# Antibody side chains against a 4Fe-4S ferredoxin-type protein

The target is a 4Fe-4S ferredoxin-type domain-containing protein from the TACK group.

Target sequence: MEIWVVTFQSGKHLKLTFDASKCLGCRACQIACATQLFSSLNLRESGIRVNGLPFNSNASFCKQCREPACMDHCDLNAIYLSGGVVMIDYDSCAGCKVCVKACPYDAMFWHEEKNLPIKCNLCNGNPRCVEVCPTHALEVEEEW

Starting antibody Fv, with its heavy chain (HC) and light chain (LC) each numbered sequentially: VH: QVQLQESGPGLVAPSQSLSITCTVSGFPLSIYVVNWVRQPPGKGLEWLGMIRLDDKTTYNSALKSRLSISKDNSKSQVFLKMNSLHTDDTARYYCARDVRRLMAYWGQGTTLTVSS VL: DIVLTQSPASLSASVGETVTITCRASGNINGYLAWYQQKQGKSPQLLVYSASRLVDGVPSRFSGSGSGTQYSLKINSLQPEDFGSYYCQHYYNSPRTFGGGTKLEIK

Folding the sequences together gives this model.
């Protein structure tokens, strides 16, 4: 007689990786992301933020957590998982900002004008930031 | 490893106050949600409340006036306090951590008996 | 507060039988329903979430279904380890509430 172990580990999980030593600091990834998320060239509408000097930059973006704390704090159930990607249903979002505070990686951003959260959604499995990065500083990995 | 363990006084007299501690490990208490649930002997589960980011709490409506949940993030401890105990408060008390808004990790529970 | 009415309160069945447990919500919970199993003397364990999704490692003989206010848990071909208590629980809004439970006993 066996007791099964409760887990949320099965299934594919996609995530971005960033190699600062390859990053030119060109911000092409931020423009591509803002275009994809908001049809915009506004770098503040990007779910990836690159700061610092060429070859010594840092990048903030959603880690696509298996146990996403942001989801735990969303009382309206606007944050959900789809195909291993943490997604936001903007129609359900009431703009409370709690998910921004809940992210341990500071990768949930806030749109002050539209009153909604901004995060990387991996472009539903086809991340444009990876596509436009000239030095391949950004990659997508699968975790099983 | 995520672990939760409840500890409490075991036996308390009626009209007194209860304090139960949930000691956690394997996750940062500051950003995860912990629930309290109780189960009287031979009866069903009753959700008591939860504590979340910035010490925000929500309580069972029927017990709200007698309950207080707090935490100390630096000690990895969550506290359940209940005033004005009755014999009906005799139960096994559990703490449980959310994953995806679901109580996925549970402690083993600690038994409280309220008796003269 | 949303009240969950679970039926039956107890159920006797033999190994190999198929059983169904129901959970009715007093208001629409939009599929935000979980099922927990609790064996005698043990902590509850999550089985099903989002009404119909099995947690990893839960045997495929378990299935959840339902929408709106009507939900069920079905256990096909009962095994000895399936006997115990079952609870539905909603997480649609606060406060969260449990159903009254179903005690599944061996006949």

Every structure and every change in binding here comes from computation rather than measurement.

## HC I31L

So, the HC I31L variant versus the running best, which is the starting design: the variant is predicted to bind far more weakly. The isoleucine, in CDR-H1, rests against target A69 and P104, and its backbone hydrogen-bonds to target H73. With leucine, the complex cannot be modeled reliably. The two side chains are isomers, so branching close to the backbone may be what matters. Isoleucine stays.

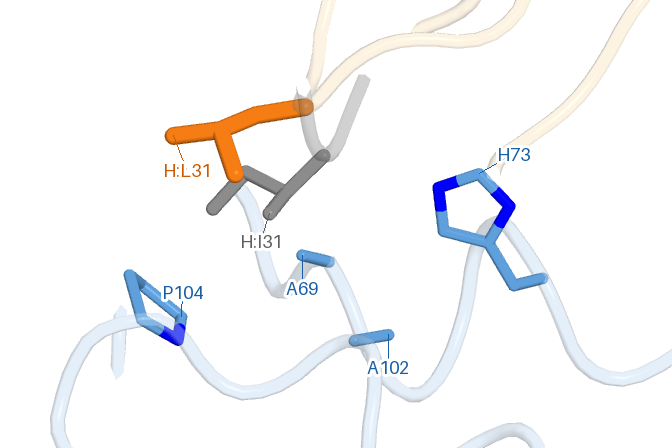
HC I31L near target A69, H73, A102 and P104, with the old side chain in gray, the new one in orange and target residues in blue. Each close-up shows one of several predicted models, with close polar atoms joined by dashes; the text counts only contacts that most of the models share.

## HC Y105G

The HC Y105G variant is thought to leave this binder less able to bind the target. This CDR-H3 tyrosine hydrogen-bonds to target E67, whereas glycine makes no lasting contact. Losing that bond, and perhaps loosening the loop, is the likely cost. Tyrosine is kept.

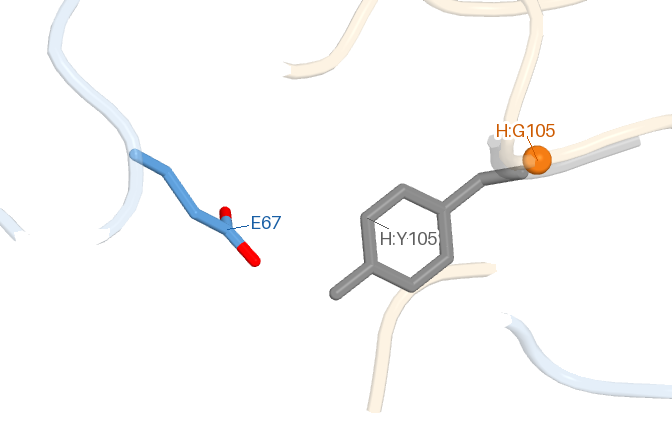
HC Y105G beside target E67.

## LC Y91F

In the LC Y91F variant, the binder's predicted hold on the target is about unchanged. The CDR-L3 tyrosine only grazes target N77, while the phenylalanine hydrogen-bonds to it through its own backbone. The tyrosine hydroxyl seems to contribute little, but removing it brings no clear gain, so the replacement is set aside.

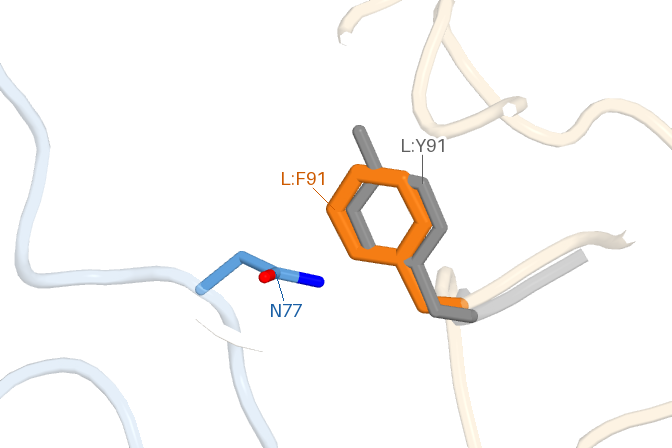
LC Y91F beside target N77.

## HC R101K

Once HC R101K is in the sequence, affinity is expected to be higher. The CDR-H3 arginine lies against target M71, D72, D75 and N77 and forms a salt bridge with D75. Lysine keeps the arginine's hydrogen bonds to the target: to the C74 backbone, to N77 and, through its own backbone, to D72. It still leans on D72 but gives up the salt bridge.

A shorter contact list does not explain a gain, though lysine's compact charged tip may sit more comfortably among these partners. This variant becomes the running best.

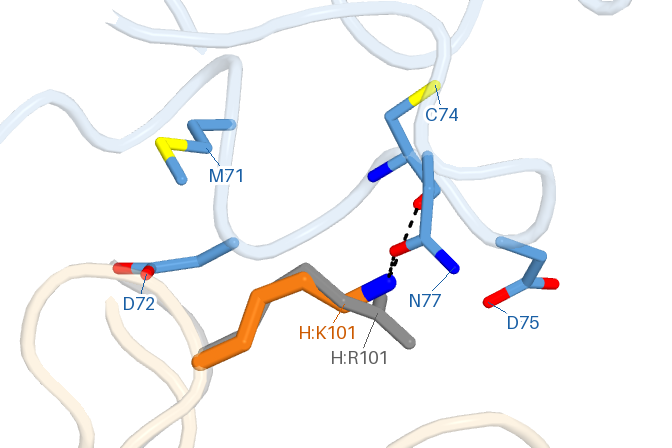
HC R101K among target M71, D72, C74, D75 and N77.

## HC R100E

What is modeled in this case is HC R100E, and it appears to impair binding severely. This CDR-H3 arginine nestles against target F8, M71 and L81 and hydrogen-bonds to the backbone of target R66, while its own backbone bonds to target D72. Glutamate yields no trustworthy placement of the binder. It is shorter, cannot donate the side-chain hydrogen bond and brings negative charge toward an acidic region, any of which could hurt. Arginine remains.

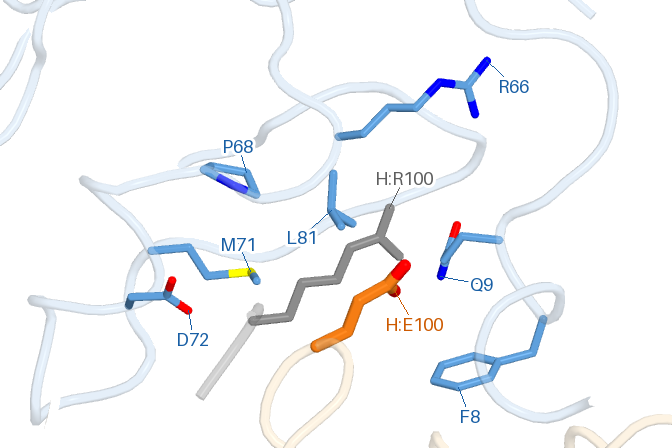
HC R100E with target F8, R66, M71, D72 and L81.

## HC D98K

So, the HC D98K variant versus the running best: the variant binds more weakly in the prediction. The CDR-H3 aspartate sits close to target D72, a pairing of like charges. Lysine removes that pairing, touches D72 and hydrogen-bonds to its backbone.

Nearby, however, HC Y32 loses its bond to the target E67 backbone, and HC K101 shifts its packing from target D72 to N77. New contacts from HC V33 and L53 apparently do not compensate. The aspartate may help organize the loops, and it stays.

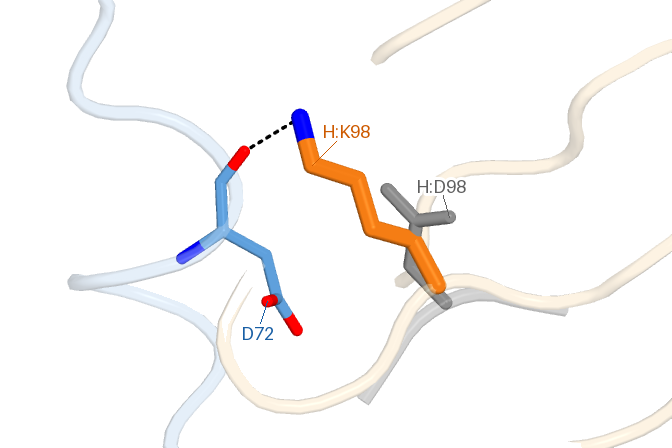
HC D98K beside target D72.

## HC A104I

The HC A104I variant is thought to leave this binder better able to bind the target. The CDR-H3 alanine hardly reaches target V6 and F8, and isoleucine makes close contact with both. LC L46 loses touch with target F8, and LC D56 stops pressing against target T7, but covering the hydrophobic patch with a larger nonpolar side chain plausibly outweighs this. Isoleucine joins HC K101 in the running best.

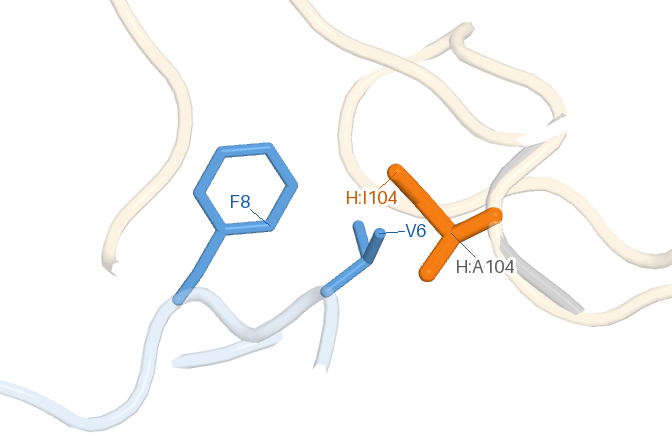
HC A104I beside target V6 and F8.

## HC K101Y

In the HC K101Y variant, the binder's predicted hold on the target is much weaker. In the running best, the lysine touches target M71 and D72 and maintains its hydrogen bonds with target D72, C74 and N77. Tyrosine leaves the binding arrangement uncertain. Taken with the arginine result, this suggests a site that favors a slender, positively charged side chain over a rigid, neutral ring. Lysine is retained.

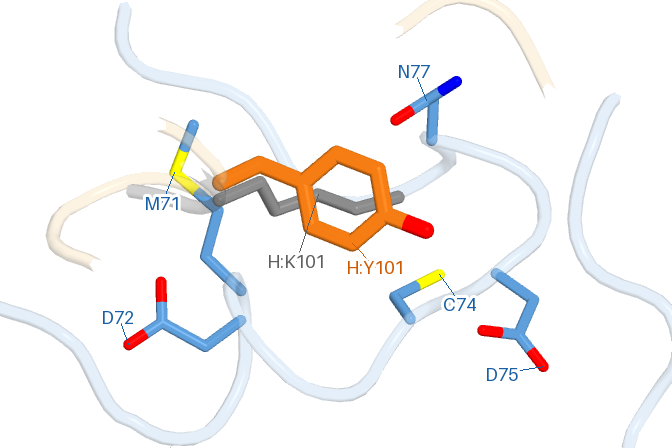
HC K101Y among target M71, D72, C74, D75 and N77.

## HC R97N

Once HC R97N is in the sequence, affinity is expected to be far lower. The arginine, at the base of CDR-H3, forms a salt bridge with target E67. Asparagine, short and neutral, has no stable partner on the target. HC Y105 also loses its hydrogen bond to E67, and HC I31 leaves target A69. Despite small gains elsewhere, the grip around E67 seems to depend on this arginine, which stays.

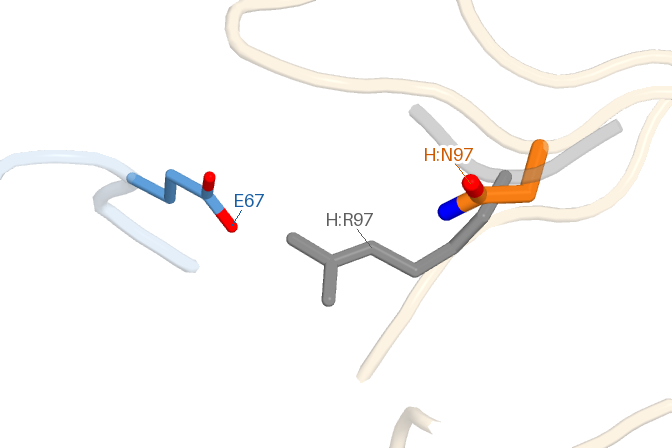
HC R97N beside target E67.

## HC V99N

What is modeled in this case is HC V99N, and it appears to impair binding. Both valine and asparagine at this CDR-H3 position lie against target F8 and E67. Elsewhere, LC L46 regains target F8 and HC I31 loses target A69. The contacts explain little, but placing an amide against an aromatic ring without a new hydrogen bond to the target may be costly. Valine is kept.

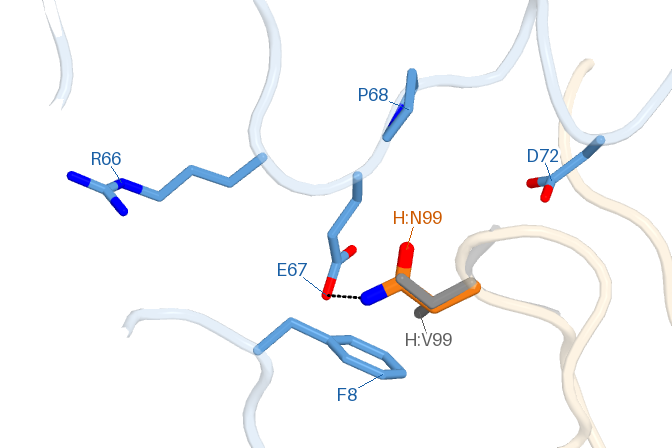
HC V99N with target F8, E67 and neighboring residues.

## LC Y32N

So, the LC Y32N variant versus the running best: the variant is predicted to bind much more weakly. The CDR-L1 tyrosine leans against target N77, a contact that asparagine fails to hold. The backbone hydrogen bond from LC Y92 to N77 disappears too. The broad ring probably supports this whole edge of the interface, and it remains in place.

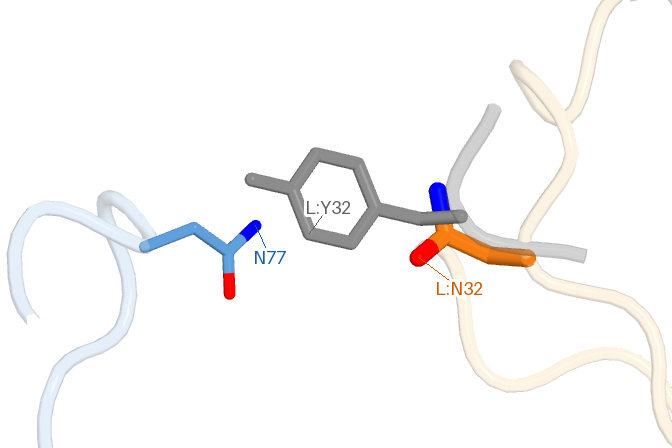
LC Y32N beside target N77.

## HC Y32V

The HC Y32V variant is thought to leave this binder less able to bind the target. This CDR-H1 tyrosine hydrogen-bonds to the target E67 backbone and touches target A69, while valine merely brushes target H73. HC V33 and L53 gain contacts around H73, but HC I31 loses its backbone bond to H73 and its contact with A69. Valine likely lacks the reach and polar tip needed to engage E67, so it is not adopted.

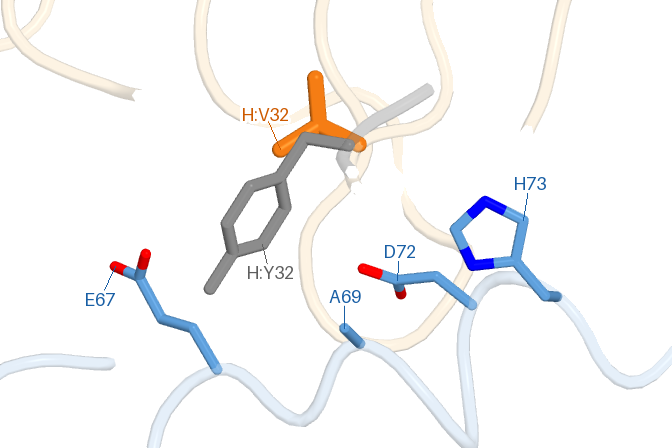
HC Y32V near target E67, A69, D72 and H73.

## HC R52Y

In the HC R52Y variant, the binder's modeled hold on the target is weaker. The CDR-H2 arginine rests against target H73 and forms a salt bridge with target D75. Tyrosine touches both but offers D75 only a neutral hydrogen bond. The salt bridge from HC D54 to target K101 also breaks, as does the bond from HC Y32 to the target E67 backbone. These losses probably outweigh the extra packing by HC V33, and arginine stays.

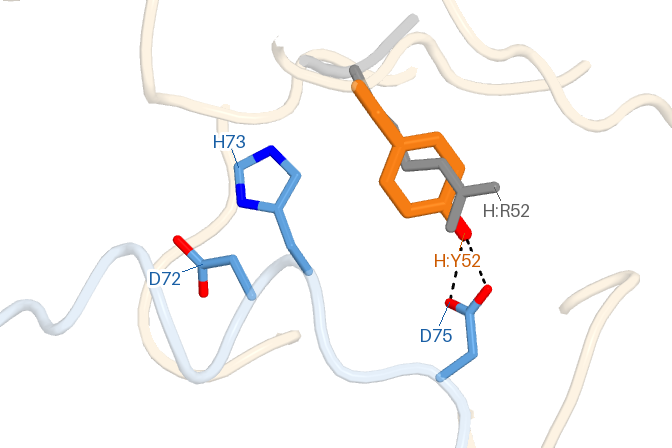
HC R52Y near target D72, H73 and D75.

## HC Y32R

Once HC Y32R is in the sequence, affinity is expected to be higher. Arginine preserves the tyrosine's hydrogen bond to the target E67 backbone and trades the contact with target A69 for a salt bridge to target D72.

HC V33 also settles against target D72 and H73, but it does so in the valine variant too. The likelier advantage is a long side chain that reaches E67 while supplying positive charge to D72. This variant is the new running best.

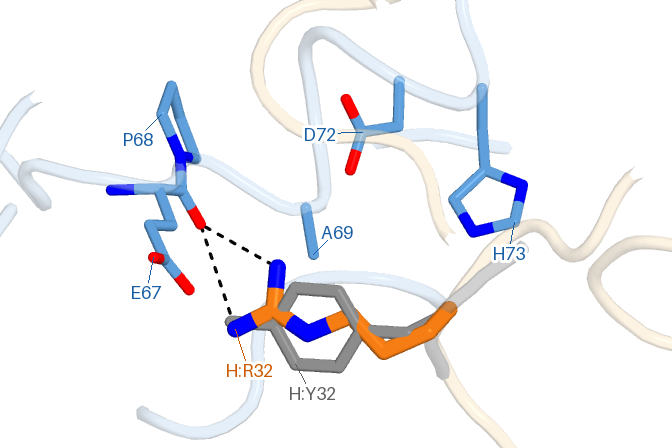
HC Y32R near target E67, A69, D72 and H73.

## LC R53N

What is modeled in this case is LC R53N, and it appears to leave binding essentially unaffected. Neither side chain at this CDR-L2 position makes a persistent contact with the target, which probably explains the tolerance. LC Q37 loses target W4 and LC D56 stops resting against target S10, at no apparent cost. The replacement is not carried forward.

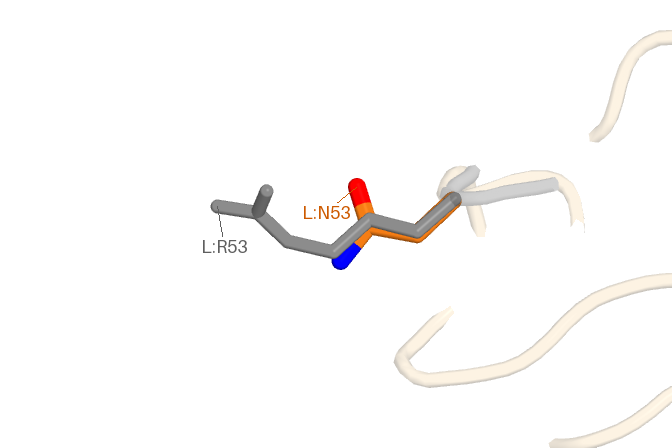
LC R53N, with no target residue close enough to be drawn.

## HC V99N with HC R32 in place

So, the HC V99N variant versus the running best: this time, they are predicted to bind about the same. Asparagine again matches valine's contacts with target F8 and E67, but now it also hydrogen-bonds to E67. That bond may offset the cost of burying a polar group, showing how a replacement can depend on its surroundings. With no clear gain, valine stays.

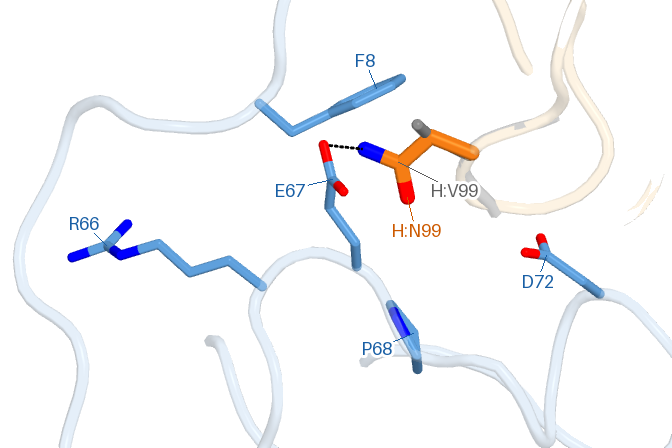
HC V99N with target F8, R66, E67, P68 and D72.

## HC R100L

The HC R100L variant is thought to leave this binder far less able to bind the target. Leucine retains the arginine's contacts with target F8, P68, M71 and L81, along with its backbone bond to target D72. Missing are the positive charge and the hydrogen bond to the target R66 backbone. Since glutamate also fares badly, the site seems to need arginine's charged, hydrogen-donating tip as well as its nonpolar stem. Arginine is kept.

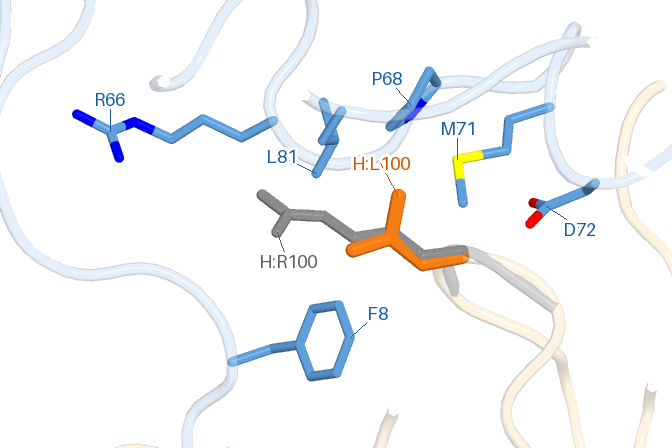
HC R100L among target F8, R66, P68, M71, D72 and L81.

## The resulting design

The best design overall carries HC Y32R, R101K and A104I. It is predicted to bind far better than the starting antibody, and its interface is modeled with confidence.

Final sequences: VH: QVQLQESGPGLVAPSQSLSITCTVSGFPLSIRVVNWVRQPPGKGLEWLGMIRLDDKTTYNSALKSRLSISKDNSKSQVFLKMNSLHTDDTARYYCARDVRKLMIYWGQGTTLTVSS VL: DIVLTQSPASLSASVGETVTITCRASGNINGYLAWYQQKQGKSPQLLVYSASRLVDGVPSRFSGSGSGTQYSLKINSLQPEDFGSYYCQHYYNSPRTFGGGTKLEIK

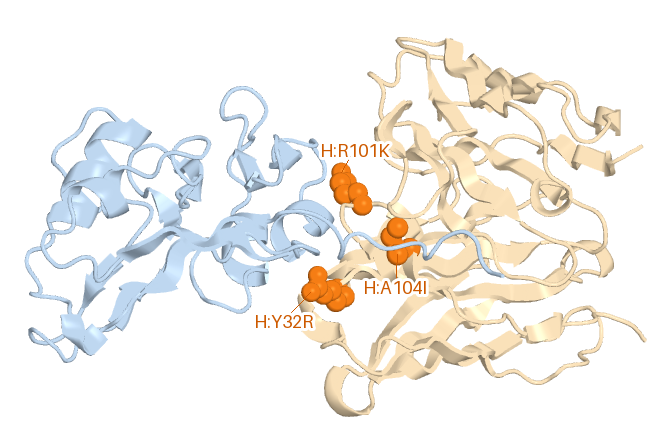
The whole final complex, with the target in pale blue, the binder in pale orange and the side chains that differ from the start as orange spheres.

## What this target wants from a binder

The predictions favor positive side chains with enough reach to engage the target's acidic stretch: HC R97 at target E67, HC R32 at target D72 and HC R52 at target D75. HC position 100 favors arginine, which combines nonpolar contact with a bond to the target R66 backbone. HC position 101 does best with lysine, bonding to the target's C74 backbone and N77.

Around these charges, shape matters. The models favor isoleucine at HC 104 against target F8 and at HC 31 against target P104. They favor tyrosine at HC 105 for target E67 and at LC 32 for target N77. Asparagine at HC 99 at best matches valine, while LC 53 and LC 91 tolerate the replacements tried.

The predictions argue against neutral replacements for the interface arginines, glutamate at HC 100, an aromatic ring at HC 101 and short side chains in place of the contacting tyrosines. Added positive charge does not help everywhere, either: HC D98 is preferred to lysine even beside target D72, so a replacement has to be judged by what happens to its neighbors too.